Client: The target is a head-tail connector protein from Bacillaceae: MIKITELDIAFVKNYLRVDFEEDDLFIDMLITASQGFIQTYLNQKFTDFEEVPDELTIPALTLIAHWYENREIKTDRGAHEILYSFSGILDMHRLWQGGAILI

The starting nanobody, numbered sequentially like the target, is: EVQLVESGGGVVQPGGSLRLSCAASGFTISDYNGYWYRQAAGIERELIAAIKTNGRTLYVDSVKGRFTISRDNSENTMYLQMNSLRAEDTGLYYCARLPYSDEYYFFLWRLIWGQGTLVTVSS

A model of the two together, with the target as the first chain:
Amino acid sequence: MIKITELDIAFVKNYLRVDFEEDDLFIDMLITASQGFIQTYLNQKFTDFEEVPDELTIPALTLIAHWYENREIKTDRGAHEILYSFSGILDMHRLWQGGAILI
Amino acid sequence: EVQLVESGGGVVQPGGSLRLSCAASGFTISDYNGYWYRQAAGIERELIAAIKTNGRTLYVDSVKGRFTISRDNSENTMYLQMNSLRAEDTGLYYCARLPYSDEYYFFLWRLIWGQGTLVTVSS
Repeated sequence: MIKITELDIAFVKNYLRVDFEEDDLFIDMLITASQGFIQTYLNQKFTDFEEVPDELTIPALTLIAHWYENREIKTDRGAHEILYSFSGILDMHRLWQGGAILI
Repeated sequence: EVQLVESGGGVVQPGGSLRLSCAASGFTISDYNGYWYRQAAGIERELIAAIKTNGRTLYVDSVKGRFTISRDNSENTMYLQMNSLRAEDTGLYYCARLPYSDEYYFFLWRLIWGQGTLVTVSS
């Protein structure tokens, strides 16, 4: 599985079934946003892992697809619902702070 | 406080050049991907250029080869060098940063923006 850190425009375009170049810059921005959103959820940077978990890739692609199709969204609610649907996998990699569960 | 201030806009003839500046305060510009957008009258803002934290740059086709994004970390400033300007390049130009915070999940649509600088390409 390609890692979340290895996502690039070409791979994401194939996932989205986009065959034109006009959205390449936008897609690159969405890759960055998905990586940021997931690192915030985990309370960890990718550089904190000895090896970045393969399980992060599908949630990231799901976020990217959501944002690509719904460019007028003004809340993070859909993105949070997406991460919640993956919480069984994501929470295995989530860092506690001071022994407390982070929100 | 996090702030971005654009400058360098003006009136220029077709074929001319302008260099836009985006001064950042409240954060280190090299820690974030930087973006330029533009907005013509009656049209939504268009993302046109990015500079990544690793220095890699990306452009939309309409500006590729004519515009160059760069940054100067010692001045905490990002730039957009615009060459071979055309009438369709007329508009307000904004620099932007993704809203990233360890304390709060992001609002992707709520980018951190400057106030814009006007570029007019006309004879």

Consultant: All structures and effects here come from a prediction model, with no binding measurements behind them.

Client: What does Y100->L do in the binder's CDR3?

Consultant: Y100 rests on target G36. Predicted binding is about the same, so the parent sequence stays. The leucine finds no steady partner, while binder Y104 settles on target T40, suggesting that the ring at 100 is dispensable.

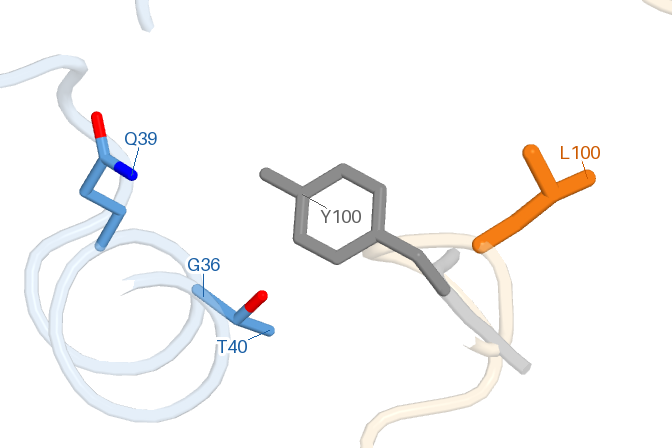
Y100->L near target G36, Q39 and T40, with the old side chain gray, the new one orange and target residues blue. These views use one predicted model apiece and draw its polar contacts as dashes; the text counts only contacts that most of the models share.

Client: And W109->L, in the same loop?

Consultant: W109 lies against target I73, K74, T75 and D76. Computed binding goes up, and this becomes the parent sequence. The pose shifts, putting L109 on target F37 and T75. Binder Y37 and L111 gain target M29, and binder L47 gains target F26, though CDR3 loses contacts with target D76 and W67. The benefit may come from better seating on this hydrophobic surface.

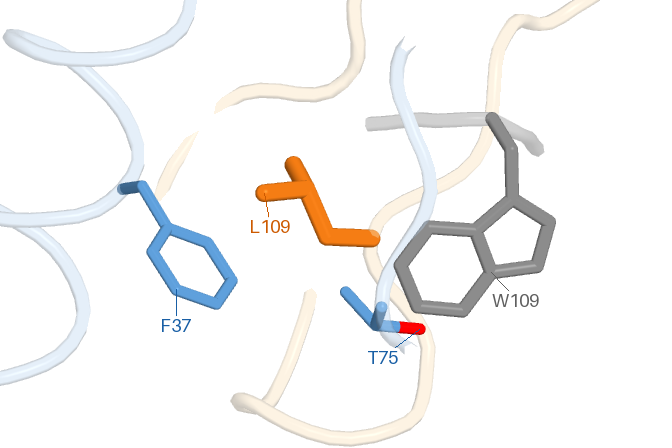
W109->L by target F37 and T75, with the old binder overlaid on the new pose.

Client: CDR3's Y104 only grazes target T40. What about Y104->W?

Consultant: The predicted effect is neutral, and the replacement is not kept. The tryptophan covers target G36, F37 and T40, but those added contacts bring no evident benefit.

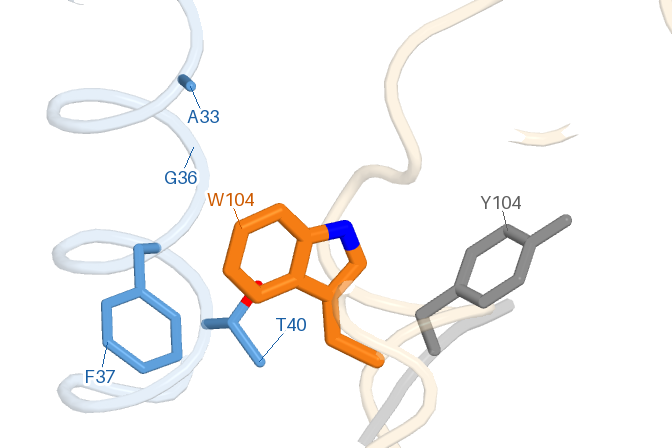
Y104->W beside target A33, G36, F37 and T40.

Client: How does A50->D fare in CDR2?

Consultant: A50 lightly brushes target L25. The replacement is predicted to impair binding. Aspartate meets L25 but sits near target D28, and binder K52 loses its packing on D28. Repulsion between the two acids is the likely cause.

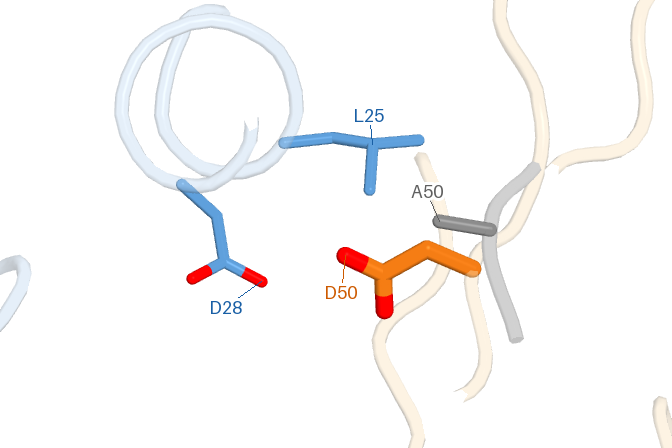
A50->D beside target L25 and D28.

Client: CDR3's L111 leans on target M29. What happens with L111->A?

Consultant: Predicted binding is far weaker, and the binder cannot be placed reliably. A methyl group is probably too short to cover the methionine.

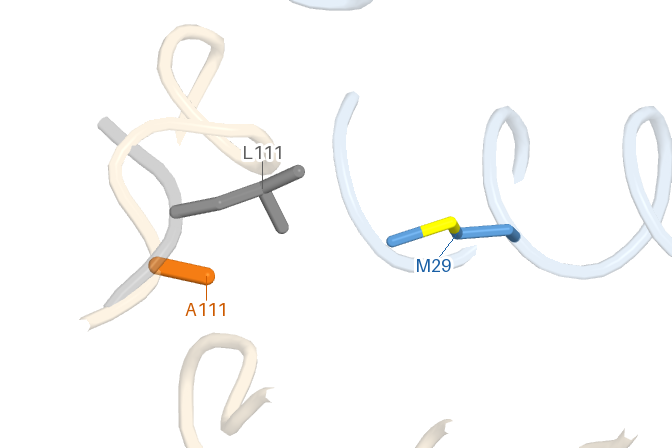
L111->A near target M29.

Client: What about Y59->F, F107->L and L111->Y together?

Consultant: CDR2's Y59 skims target L25. In CDR3, F107 contacts target H80 and hydrogen-bonds through its backbone to target T75, while L111 meets target M29. The predicted effect is negative. L107 keeps the bond but loses H80, and Y111 only grazes target M29 and I73. Either loss of packing could matter, but neither is isolated.

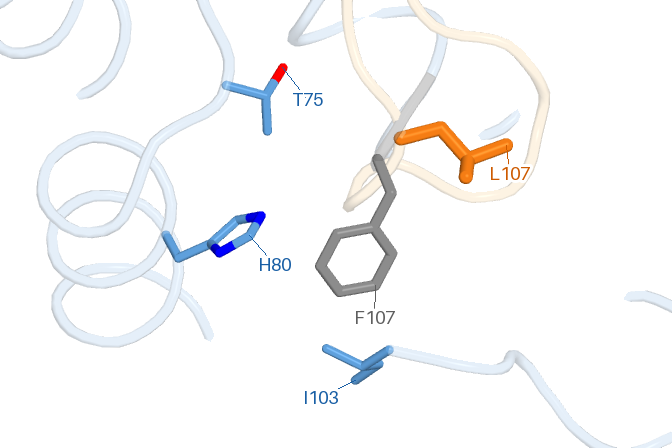
F107->L with target T75, H80 and I103.

Client: And L98->M in CDR3?

Consultant: L98 sits on a target helix, at M29, T32 and A33. Computed binding goes down. Methionine reaches the same residues, so the contacts don't explain the drop, though its flexibility may carry a cost.

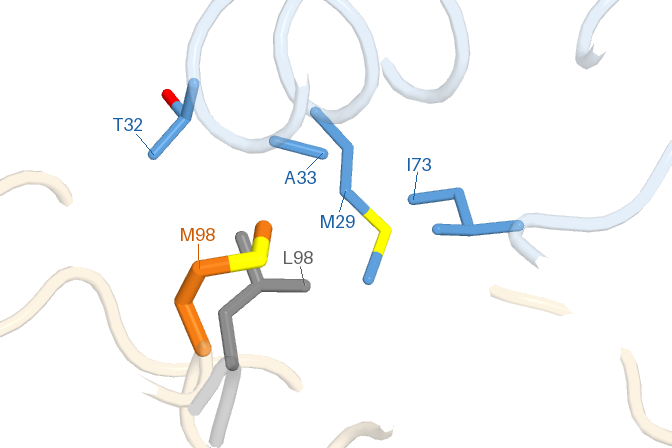
L98->M among target M29, T32, A33 and I73.

Client: Suppose a variant combines Y35->F, L98->W and F107->S.

Consultant: CDR1's Y35 touches target M29, L98 sits on that same helix, and F107 meets target T75 and H80. The combination is computed to be strongly unfavorable, with no dependable pose. It removes a hydroxyl, adds bulk and deletes a ring all at once, so the cause is unclear.

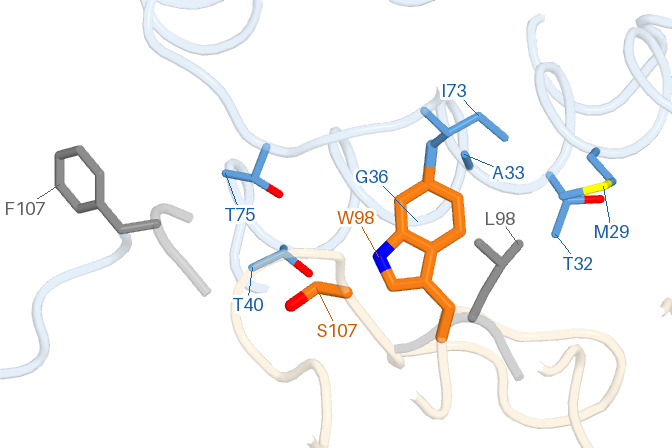
L98->W and F107->S near target M29, T32, A33 and T75.

Client: How about N33->D, F106->D and F107->Y?

Consultant: CDR1's N33 hydrogen-bonds to target T32, CDR3's F106 lies on target Y41, H80 and L83, and F107 meets target T75 and H80. Predicted binding hardly moves, so the parent sequence stands. Positions 33 and 107 keep their contacts, while D106 loses nearly all its packing. A salt bridge gained between binder R56 and target D28 may help balance the changes.

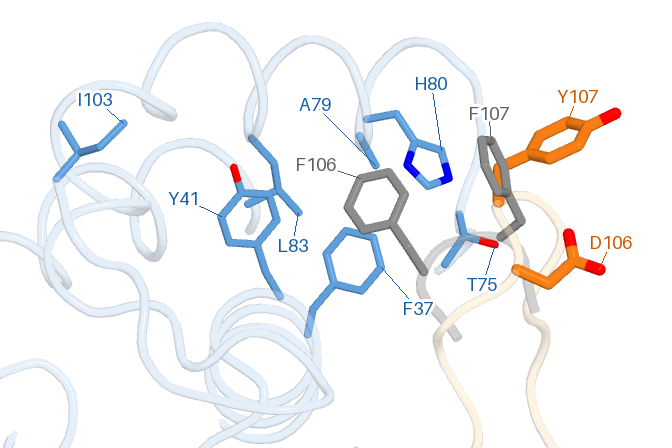
F107->Y and F106->D near target Y41, T75, H80 and L83.

Client: What does F106->G do alone?

Consultant: It removes the ring from target Y41, H80 and L83. Predicted binding is stronger, and the replacement is carried forward. Glycine has no steady contact, but the pose shifts, bringing binder Y104 onto target F37 and T40, and binder L108 onto target T75. Its backbone freedom probably lets the loop settle better.

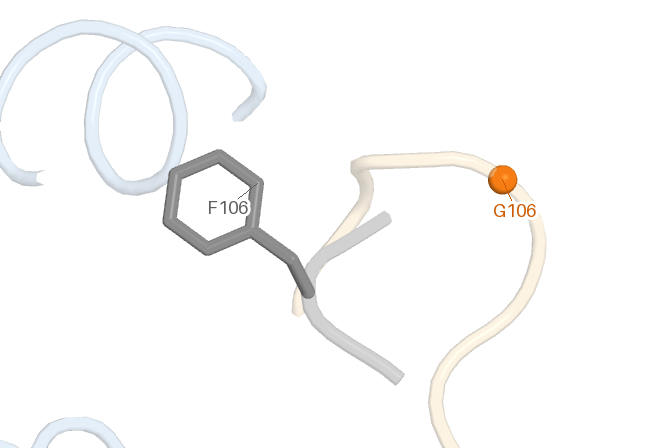
F106->G, with the old binder overlaid on the new pose.

Client: And L98->W by itself?

Consultant: L98 still covers target M29, T32 and A33. Computed binding is roughly level, so leucine stays. Tryptophan keeps those partners in a shifted pose, where binder Y105 gains target Q39 and binder N33 loses its bond to target T32. The bulk seems to be accommodated by trading contacts.

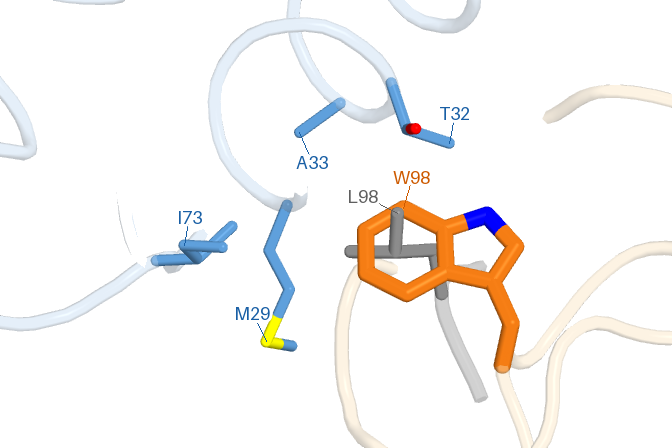
L98->W among target M29, T32, A33 and I73.

Client: Binder Y35 presses against target M29. What about Y35->V?

Consultant: The predicted effect is strongly negative, and no trustworthy pose emerges. Valine is hydrophobic too, but presumably lacks the ring's reach.

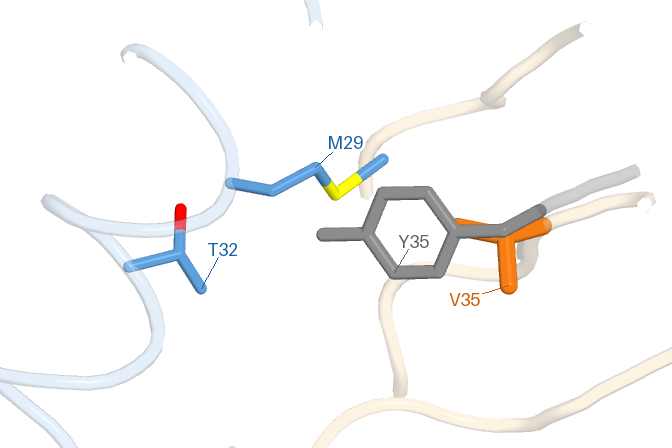
Y35->V near target M29 and T32.

Client: What comes of K52->Y, Y59->L and L108->N?

Consultant: CDR2's K52 forms a salt bridge with target D28, Y59 brushes target L25, and CDR3's L108 rests on target T75. Computed binding goes down sharply, leaving the placement uncertain. Losing the charge pair is a plausible cause, but the other replacements may contribute.

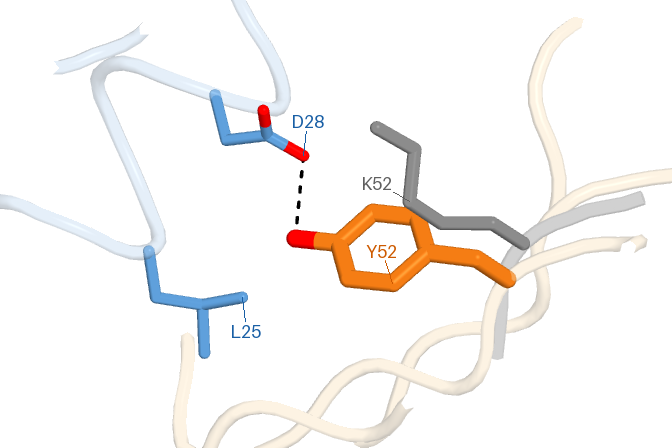
K52->Y near target L25 and D28.

Client: And the binder's Y100->S?

Consultant: Y100 now only skims target G36, T40 and K45. This is predicted to improve binding and joins the parent sequence. Serine has no steady partner, binder S101 loses a backbone bond to T40, and binder L108 leaves target T75. The contacts don't explain the gain; perhaps a small polar residue suits this spot better than tyrosine or leucine.

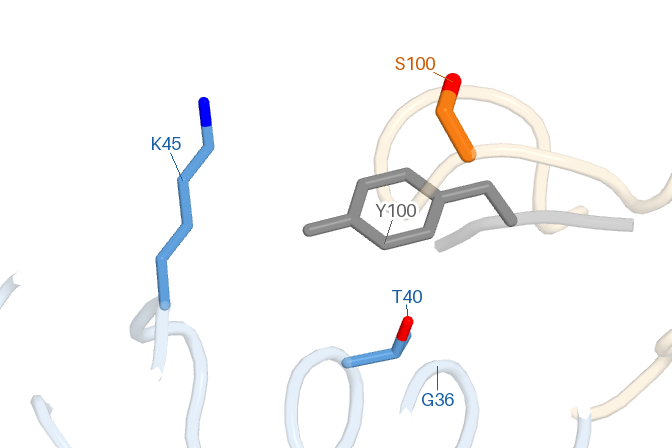
Y100->S near target G36, T40 and K45.

Client: Binder G106 just reaches target I103. How does G106->S compare?

Consultant: Predicted binding is weaker. Serine makes no lasting contact, and as the pose shifts, binder L109 loses its backbone bond to target T75 and binder L111 leaves target M29. The loop may need a shape that glycine adopts more easily.

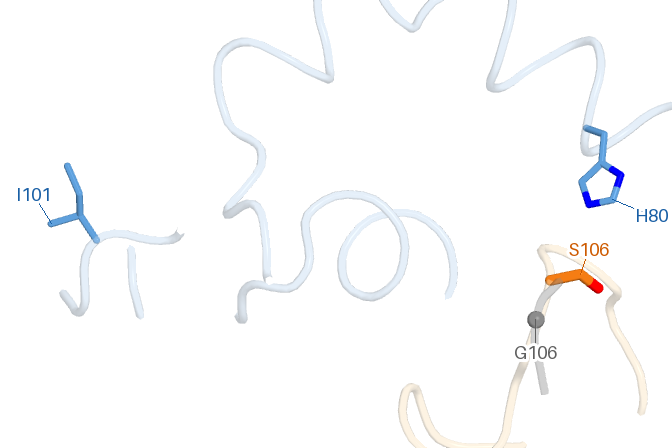
G106->S near target H80 and I101.

Client: What about the binder's L98->R?

Consultant: The leucine covers target M29, T32 and A33. Arginine is computed to be highly unfavorable, and the complex has no reliable arrangement. Since the bulky tryptophan is tolerated, charge on a largely nonpolar patch is a likelier problem than size.

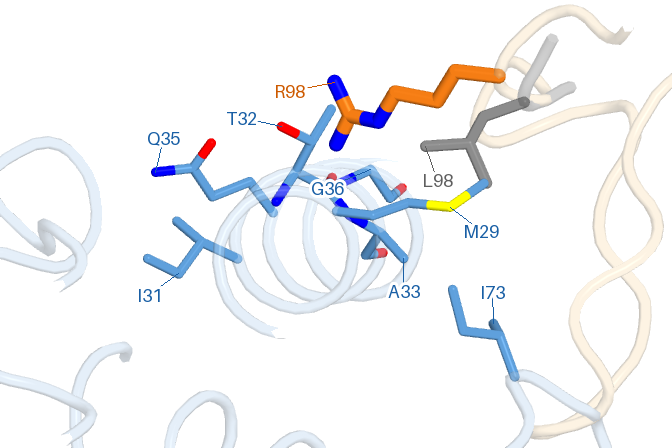
L98->R near target M29, T32, A33 and I73.

Client: And G106->Y, at the binder glycine that brushes target I103?

Consultant: Predicted binding is much weaker. Tyrosine only grazes target H80, while the loop loses packing on target T40 and M29 and a bond to target T75. This again suggests that loop shape matters more here than side-chain packing.

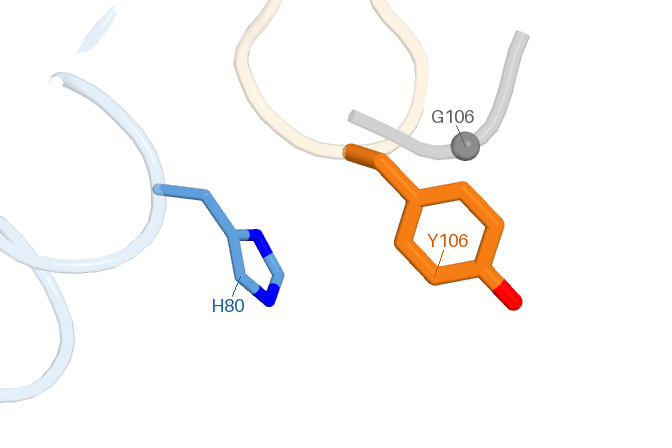
G106->Y near target H80, with the old binder overlaid on the new pose.

Client: CDR3's S101 is in faint contact with target T40. What does S101->D do?

Consultant: The predicted effect is negative, so serine stays. Aspartate sits more firmly on T40, which doesn't account for the decline, though partly burying its charge might.

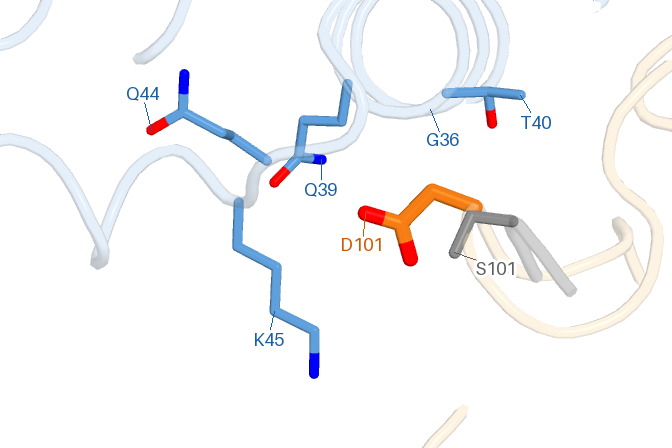
S101->D near target Q39, T40 and K45.

Client: How about R56->Y, L109->W and L111->I?

Consultant: CDR2's R56 has no steady partner at this point. L109 touches target W67 and I73, with a backbone bond to target T75, and L111 meets target M29. Computed binding goes up, making this the parent sequence. W109 keeps those contacts and adds packing on target A33, G36, F37, T40 and T75. I111 holds M29, and Y56 stays free. Tryptophan may be the main contributor, since it now reaches a helix it missed in the starting pose, but no variant isolates it in this setting.

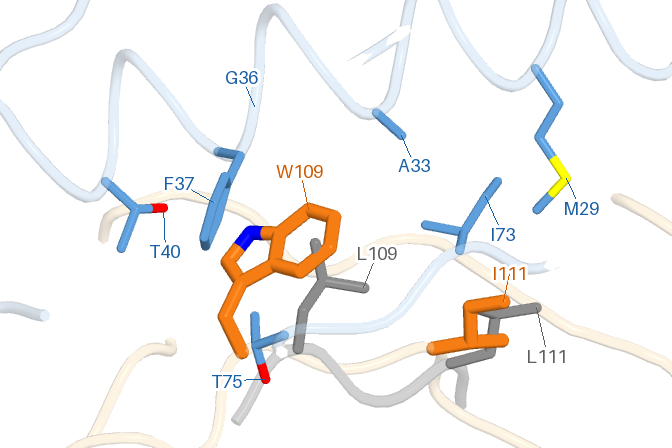
L109->W and L111->I with target M29, A33, G36, F37, T40, I73 and T75.

Client: Which design is best overall?

Consultant: That last variant, whose predicted binding is far stronger than the start's, with a confidently modelled interface. It carries R56->Y, Y100->S, F106->G and L111->I, with tryptophan back at 109: EVQLVESGGGVVQPGGSLRLSCAASGFTISDYNGYWYRQAAGIERELIAAIKTNGYTLYVDSVKGRFTISRDNSENTMYLQMNSLRAEDTGLYYCARLPSSDEYYGFLWRIIWGQGTLVTVSS

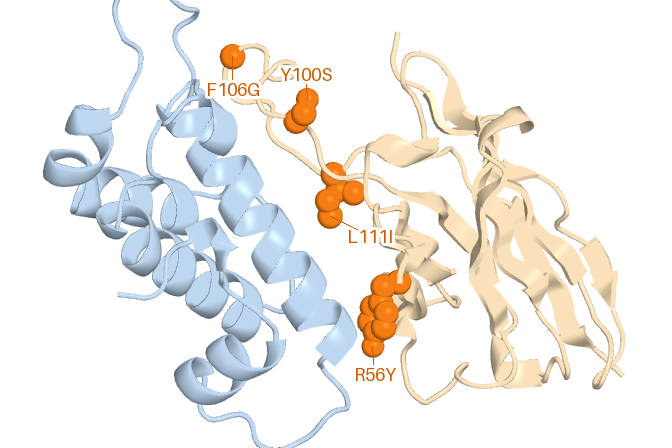
The final complex, with the target pale blue, the binder pale orange and side chains that differ from the start as orange spheres.

Client: So what does this target want from a binder?

Consultant: The predictions favor hydrophobic cover around target M29, supplied by binder Y35, Y37, L47, L98 and a leucine or isoleucine at 111. Beside that patch, binder K52 pairs with target D28, and binder N33 hydrogen-bonds to target T32. In CDR3, they favor serine at 100, glycine at 106, and tryptophan at 109 when it can span from the target's F37 helix to its I73 and T75 loop.

They disfavor short side chains at binder positions 35 and 111, arginine or methionine at 98, aspartate at 50 or 101, and serine or an aromatic ring at 106. Extra contacts alone are a poor guide, since trimming a side chain can improve predicted binding.